# Substitutions in a minibinder against arsenate reductase

The target was arsenate reductase from Alphaproteobacteria.

Target sequence: MITVWGLKNCDTCKKARTWLDDRSVLHSFKDVRADSLSPGDIQAWLDAVGADVLINRRGTTWRGLDDAAKARAEDSKTVVELLAANPALIKRPVFVAPDGTTVVGFGKAEQAKVEGLT

Starting binder sequence: SPEDIIADQGLDPFDRSQDIVEELIELGFKEPPSKEDVRKYMKKRRENLIKEGDIDEEIEKALKKLEEEHEDKIYEDVKKEYYGR

A model of the two together, with the target as the first chain:
Amino acid sequence: MITVWGLKNCDTCKKARTWLDDRSVLHSFKDVRADSLSPGDIQAWLDAVGADVLINRRGTTWRGLDDAAKARAEDSKTVVELLAANPALIKRPVFVAPDGTTVVGFGKAEQAKVEGLT
Amino acid sequence: SPEDIIADQGLDPFDRSQDIVEELIELGFKEPPSKEDVRKYMKKRRENLIKEGDIDEEIEKALKKLEEEHEDKIYEDVKKEYYGR
């Protein structure tokens, strides 16, 4: 069963869930702030897709970081702690298959990857 | 803070550029969205969130302020999303 990680009012996450429902794909939803996202989960996602894919550099959380905090995103020693403290820096949705295969985002390429997991 | 609540609930207007472009294309728009198109989309979304009980008036007011303060940058992101298709 695929897990979809996101935020309560994220439109793209809602679209992804409707898209899975329309295809009769069983999934669960987990909120990156409310549902016990761990540093281990974040490290696994970084290992799977890379920081350039995983980190949301467009949102107000990123824009509000000072330069020292932004530099932590570029350092493998500090990035997991940064994302754990600031889950809105994680791009949404994150799809996680039972075998750990991870897809981040909901463009056409990501939809094709998620279809391959079902 | 209101900004923290907005981020925590997934309401960040900077995360919406793809959704805005996709929705306007579905409505039959043949040109890139105008700044007014983006403003109308954001207003309609805030109204729907209130109507559905997803946010209260205090959060709606904060979201409106954030959208207005960053209107130009939000619009730049929407244009970038449109032309990057």

All structures and effects on binding described here are a prediction model's estimates, presumably reasonable but never measured.

## Design 1: G10Q and L66I

The G10Q and L66I substitutions seemed to hurt predicted binding. In the starting binder, loop residue G10 had grazed target L7, N9 and C10, while L66 in helix 4 had rested against target T60. The variant could not be placed confidently. Glutamine may have crowded a spot suited to glycine, though its effect could not be separated from that of L66I. The starting sequence remained the working design.

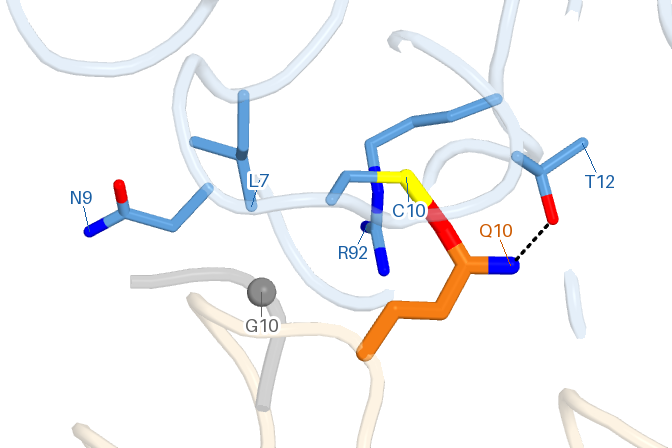
G10Q is shown with the old residue in gray, the new one in orange, and target L7, N9, C10, T12 and R92 in blue. In every panel, a dashed line is a polar contact in that particular model; the text follows the consensus of the predictions, so the two can differ.

## Design 2: G10T and Q18I

With G10T and Q18I installed, the binder was predicted to be far inferior, and both were dropped. No reliable complex emerged. Threonine branches close to the backbone and may have fitted the glycine's loop poorly. In helix 2, isoleucine also replaced a polar side chain that had lightly touched target F106 and G107.

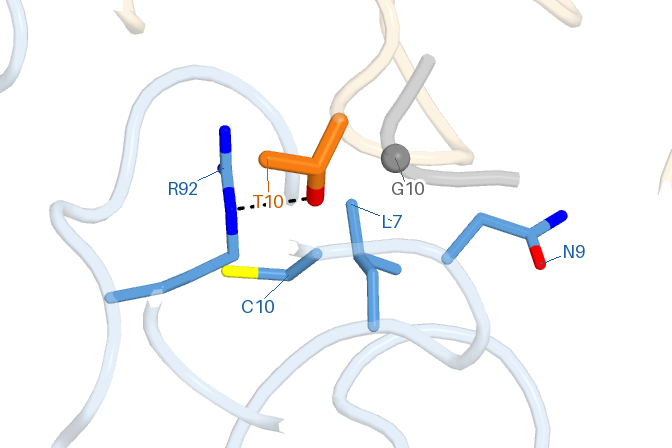
G10T is shown beside target L7, N9, C10 and R92.

## Design 3: D19V and D54I

Against the target, the D19V and D54I variant was predicted to perform better than the working design. Binder D19, in helix 2, had formed a hydrogen bond to target T12 and a salt bridge with K15, but sat near the like charge of target D11. Valine nestled against all three, suggesting that relief of repulsion outweighed the lost polar bonds. In a binder loop, D54 had skimmed target K8, N9 and K14, whereas I54 only brushed N9.

Elsewhere, binder Q18 gained a hydrogen bond to the backbone of target F106, while binder E22 and D77 lost salt bridges to target K15 and R63, respectively. Both substitutions were carried forward, with their separate contributions unknown.

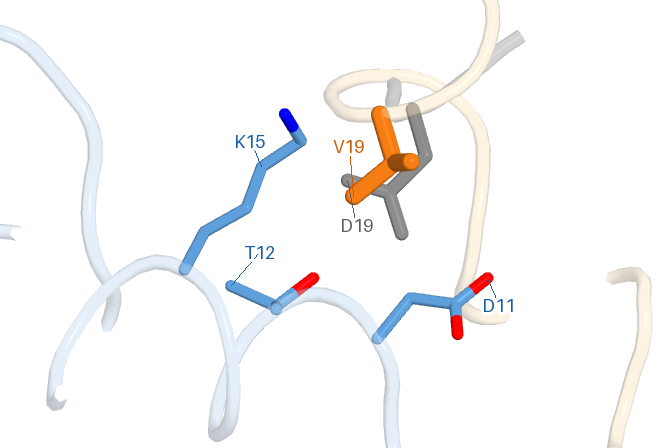
D19V is shown with target D11, T12 and K15.

## Design 4: D12A and F14R

Under D12A and F14R, computed affinity moved sharply downward, and neither was kept. Binder loop residue D12 had hydrogen-bonded to target T60, including its backbone, and F14 in helix 2 had lain against target R58, G59, T60 and R63. The variant's placement was uncertain. Alanine cannot supply those hydrogen bonds, and arginine brought positive charge toward the target's arginines, so either could have been responsible.

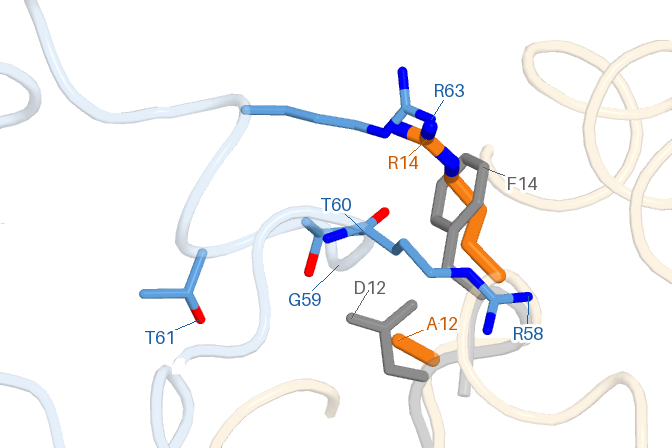
D12A and F14R are laid onto the earlier design's pose, near target R58, G59, T60, T61 and R63.

## Design 5: D15Q

Carrying D15Q, the binder was severely impaired in predicted binding relative to the working design. Binder D15, in helix 2, had made a hydrogen bond to target N56 and a salt bridge with target R92. Glutamine is longer and neutral, so it probably disturbed both the geometry and the charge pairing. No dependable binding mode was found, and D15 stayed.

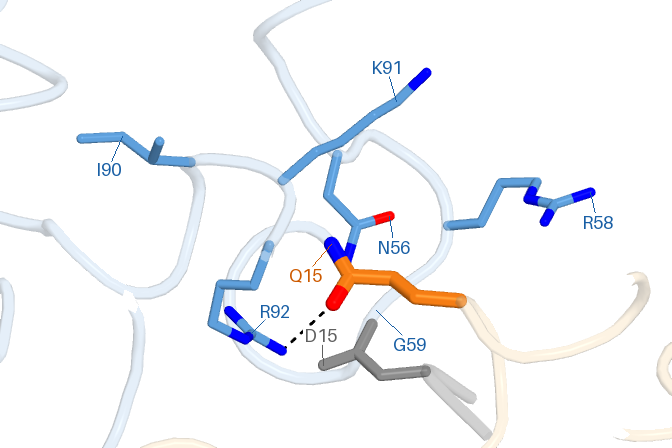
D15Q is shown among target residues including N56, R58, G59 and R92.

## Design 6: R45K

The modelled affinity conferred by R45K exceeded that of the working design. Binder R45, in helix 3, had formed a salt bridge with target D11, which lysine scarcely reached. Binder R16, already paired with D11, now pressed more closely against it, while binder D77 lost close contact with target R58. Lysine may have eased crowding around D11, but the contacts did not clearly explain the gain. R45K joined the working design.

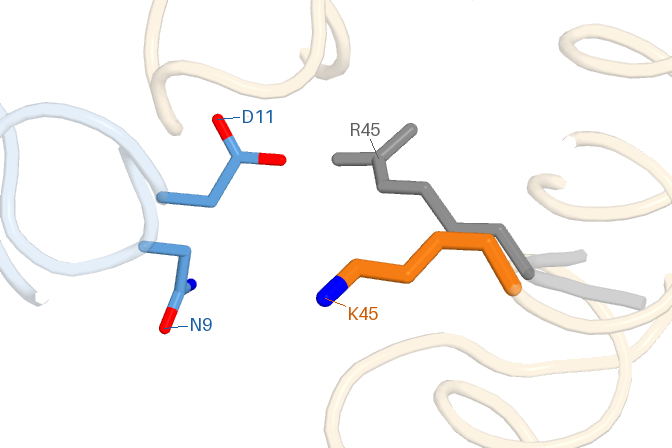
R45K is shown near target N9 and D11.

## Design 7: V19L and H70M

The V19L and H70M pair appeared to weaken predicted binding. Leucine kept valine's contacts with target D11 and K15 but lost T12, and binder R16 sat less snugly against D11. Neither histidine nor methionine at position 70, in helix 4, touched the target steadily. The compact valine may have fitted better, although an indirect effect of H70M remained possible. Both substitutions were set aside.

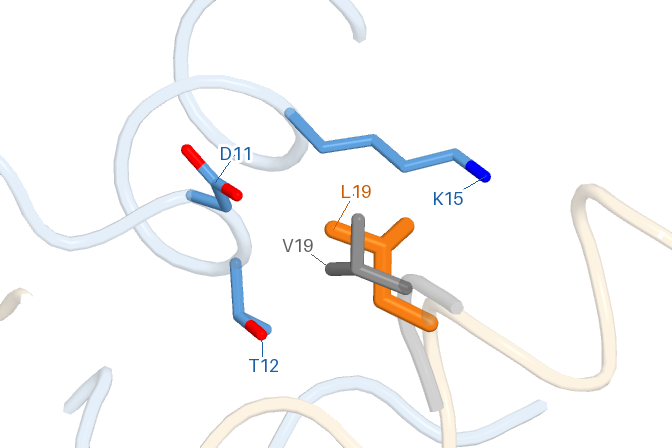
V19L is shown against target D11, T12 and K15.

## Design 8: F14D and R16E

With F14D and R16E in place, the design was expected to be a much poorer binder and was not retained. It had no trustworthy placement on the target. F14D removed the ring that had covered target R58, G59, T60 and R63. R16E, also in helix 2, reversed the charge paired with target D11, plausibly turning attraction into repulsion.

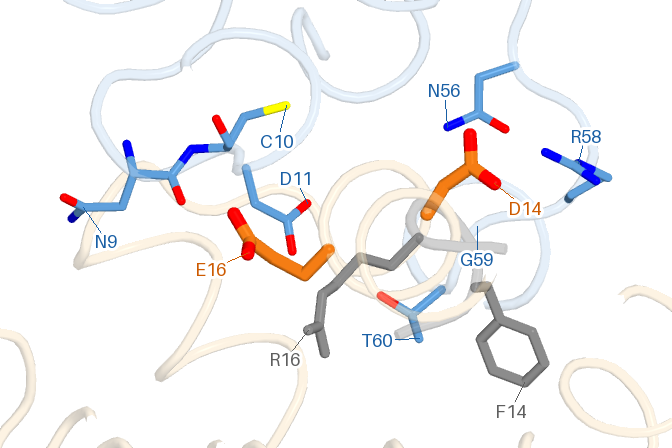
F14D and R16E are laid onto the earlier design's pose, near target residues including D11, R58, G59 and T60.

## Design 9: E3I and A7I

The E3I and A7I variant outperformed the working design in the predictions. Both positions lay in binder helix 1. E3 had made no steady contact, whereas I3 brushed target T60. A7 had only grazed target L7, T60, T61 and A88, whereas I7 settled against T60.

Threonine's methyl group offers a small nonpolar surface, which the isoleucines may have covered well. Binder F14 and L66 loosened their contact with T60, as did binder R16 with target D11. Both substitutions entered the working design.

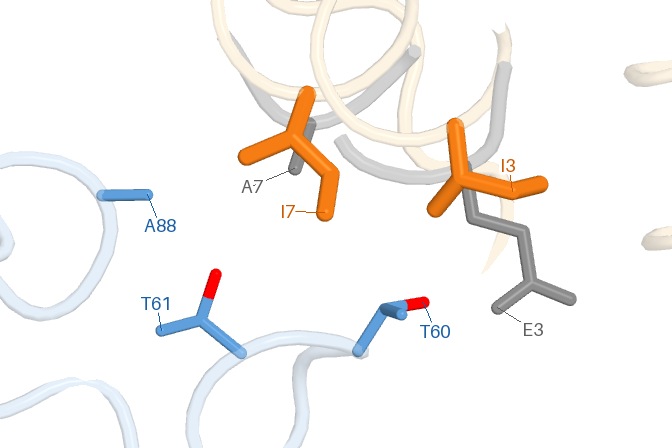
E3I and A7I are shown with target T60, T61 and A88.

## Design 10: F14L and K45N

Under F14L and K45N, predicted affinity hardly moved. Binder F14 had contacted target G59 and R63, while leucine contacted G59 and T60. Asparagine lost the lysine's faint contact with target D11. Binder Q9 and S17 gained hydrogen bonds to target C10 and R58, respectively, and binder Q18 lost its bond to target F106. An aromatic ring thus seemed dispensable at position 14, at least in this pairing. The working design was left unchanged.

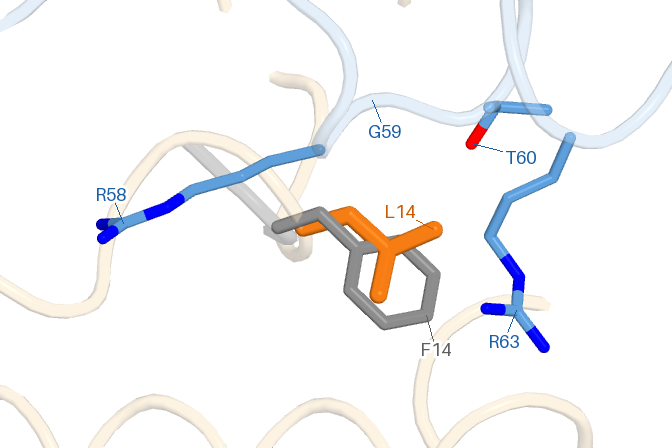
F14L is shown beside target R58, G59, T60 and R63.

## Design 11: D15A

Carrying D15A, the binder was greatly impaired in modelled binding. Alanine remained marginally in touch with target N56 and R92, but formed neither the aspartate's hydrogen bond nor its salt bridge. Binder V19 also lost contact with target T12. As with glutamine, the missing carboxylate was the likely cause, and D15 was retained.

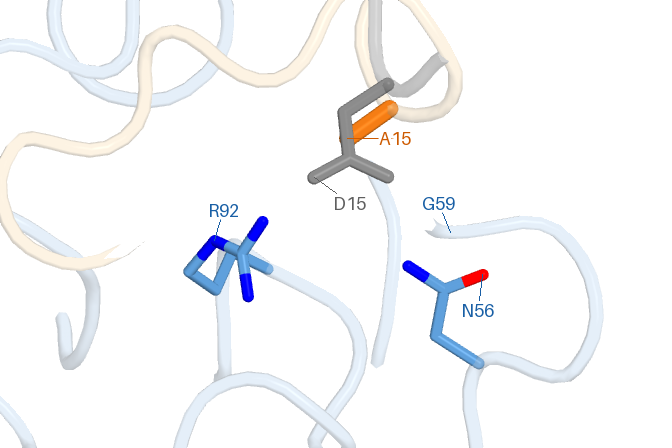
D15A is shown with target N56, G59 and R92.

## Design 12: D12S and I54D

The computed affinity conferred by D12S and I54D trailed that of the working design by a wide margin. No convincing complex was obtained. Serine, shorter and uncharged, may have failed to reproduce the hydrogen bonds from binder D12 to target T60. Restoring aspartate at binder position 54 also removed an isoleucine that by now rested against target N9. Neither substitution was kept.

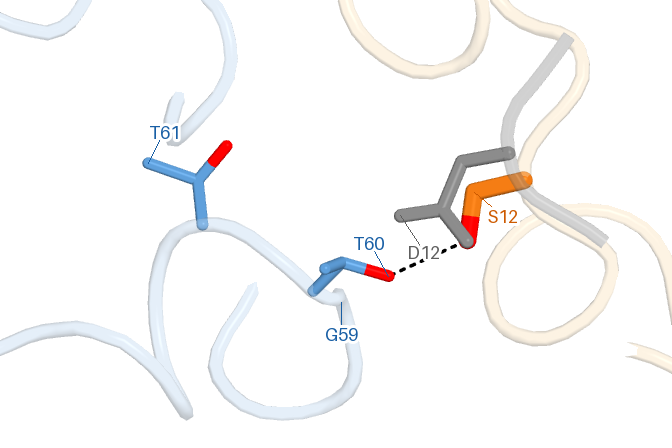
D12S is shown near target G59, T60 and T61.

## Design 13: D15L

The D15L substitution seemed to hurt predicted binding badly and was discarded. The variant could not be positioned reliably. Leucine branches much as aspartate does, but its side chain can neither hydrogen-bond to target N56 nor pair with target R92. Similar shape was apparently not enough at this polar site.

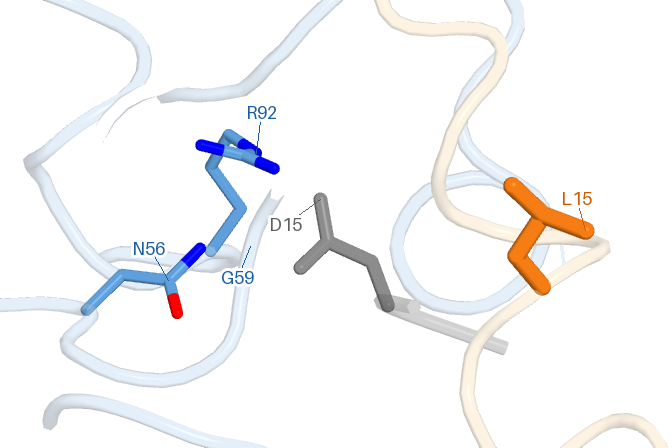
D15L is laid onto the earlier design's pose, beside target N56, G59 and R92.

## Design 14: F14W and L66H

With F14W and L66H installed, the binder was predicted to be inferior. Tryptophan kept phenylalanine's contacts with target G59 and R63 and added T60. Histidine leaned on T60 and hydrogen-bonded to it, where binder L66 had only grazed it. These added contacts did not explain the decline, showing that a fuller interface need not rank higher. Neither substitution was adopted.

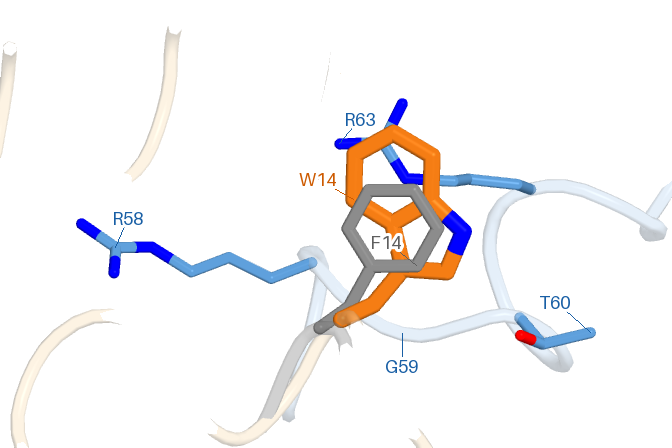
F14W is shown against target R58, G59, T60 and R63.

## Design 15: F14D and D15N

Against the target, the F14D and D15N variant was computed to perform far worse than the working design. Its binding mode was unresolved. Asparagine preserved the size of binder D15 but lacked the charge that paired with target R92, while F14D removed the nonpolar surface facing target G59 and R63. Either loss could have mattered, and both substitutions were dropped.

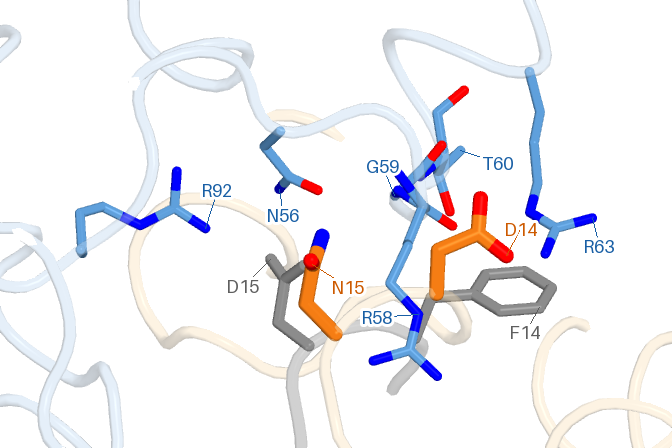
F14D and D15N are laid onto the earlier design's pose, near target residues including N56, G59, R63 and R92.

## Design 16: I7V

Under I7V, modelled affinity stayed about level. Valine sat against target T60 as isoleucine had, suggesting that a smaller branched side chain was sufficient at this position in binder helix 1. The working design kept I7.

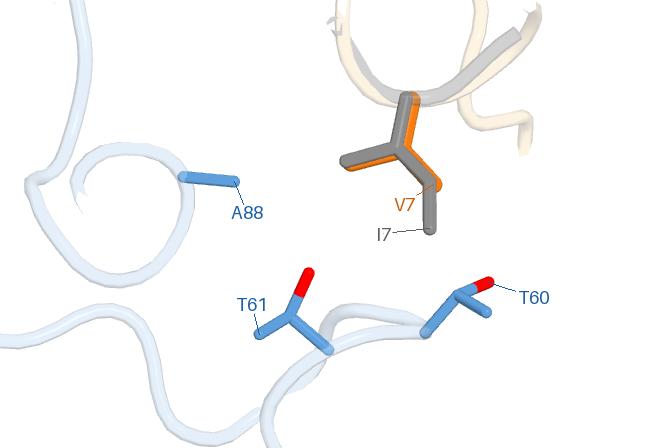
I7V is shown with target T60, T61 and A88.

## Design 17: G10D and K45R

Carrying G10D and K45R, the binder was heavily impaired in predicted binding. Aspartate pressed against target L7 and C10, which glycine had only skimmed, and formed a salt bridge with target R92. Binder R45 regained its salt bridge with target D11.

However, target N9 lost its backbone hydrogen bond with binder Q9 and its contacts with binder L11 and I54. A side chain at position 10 may have displaced the loop, and K45R also undid an earlier favorable substitution. Neither was carried forward.

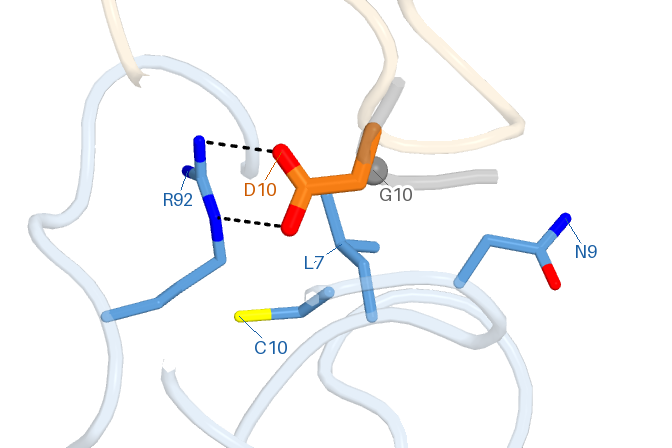
G10D is shown beside target L7, N9, C10 and R92.

## The final design: E3I, A7I, D19V, R45K and D54I

Design 9 was the best overall. It had a confidently modelled interface and was predicted to bind far better than the starting sequence.

Final sequence: SPIDIIIDQGLDPFDRSQVIVEELIELGFKEPPSKEDVRKYMKKKRENLIKEGIIDEEIEKALKKLEEEHEDKIYEDVKKEYYGR

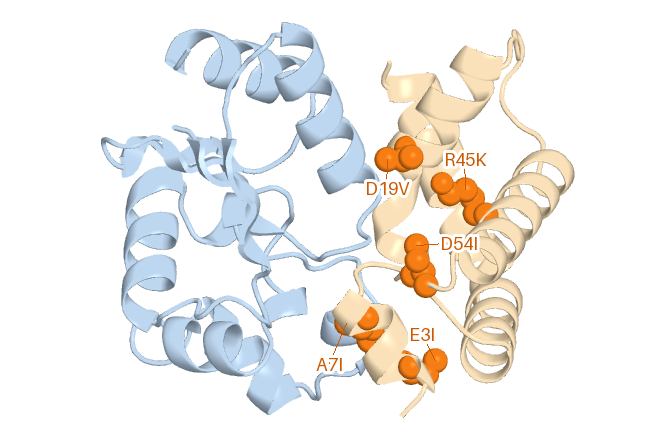
The final complex is shown with the target in pale blue, the binder in pale orange, and side chains that differ from the start as orange spheres.

## What the predictions favored

The clearest preference was for aspartate at binder position 15, facing target N56 and R92, where glutamine, alanine and leucine each caused a large predicted loss. Paired substitutions suggested keeping binder G10 beside target N9, binder D12 bonded to target T60, and binder R16 opposite target D11.

Around these residues, the predictions favored moderate nonpolar side chains: isoleucine or valine at binder position 7 against target T60, phenylalanine or leucine at 14 over target G59, and valine at 19 against target D11, T12 and K15. Binder I3 and I54 accompanied gains but were never tested alone, and lysine was preferred to arginine at position 45.

The predictions argued against removing the charge at binder position 15 and, less directly, against adding a side chain at 10, placing a charge at 14, or putting acidic residues near target D11.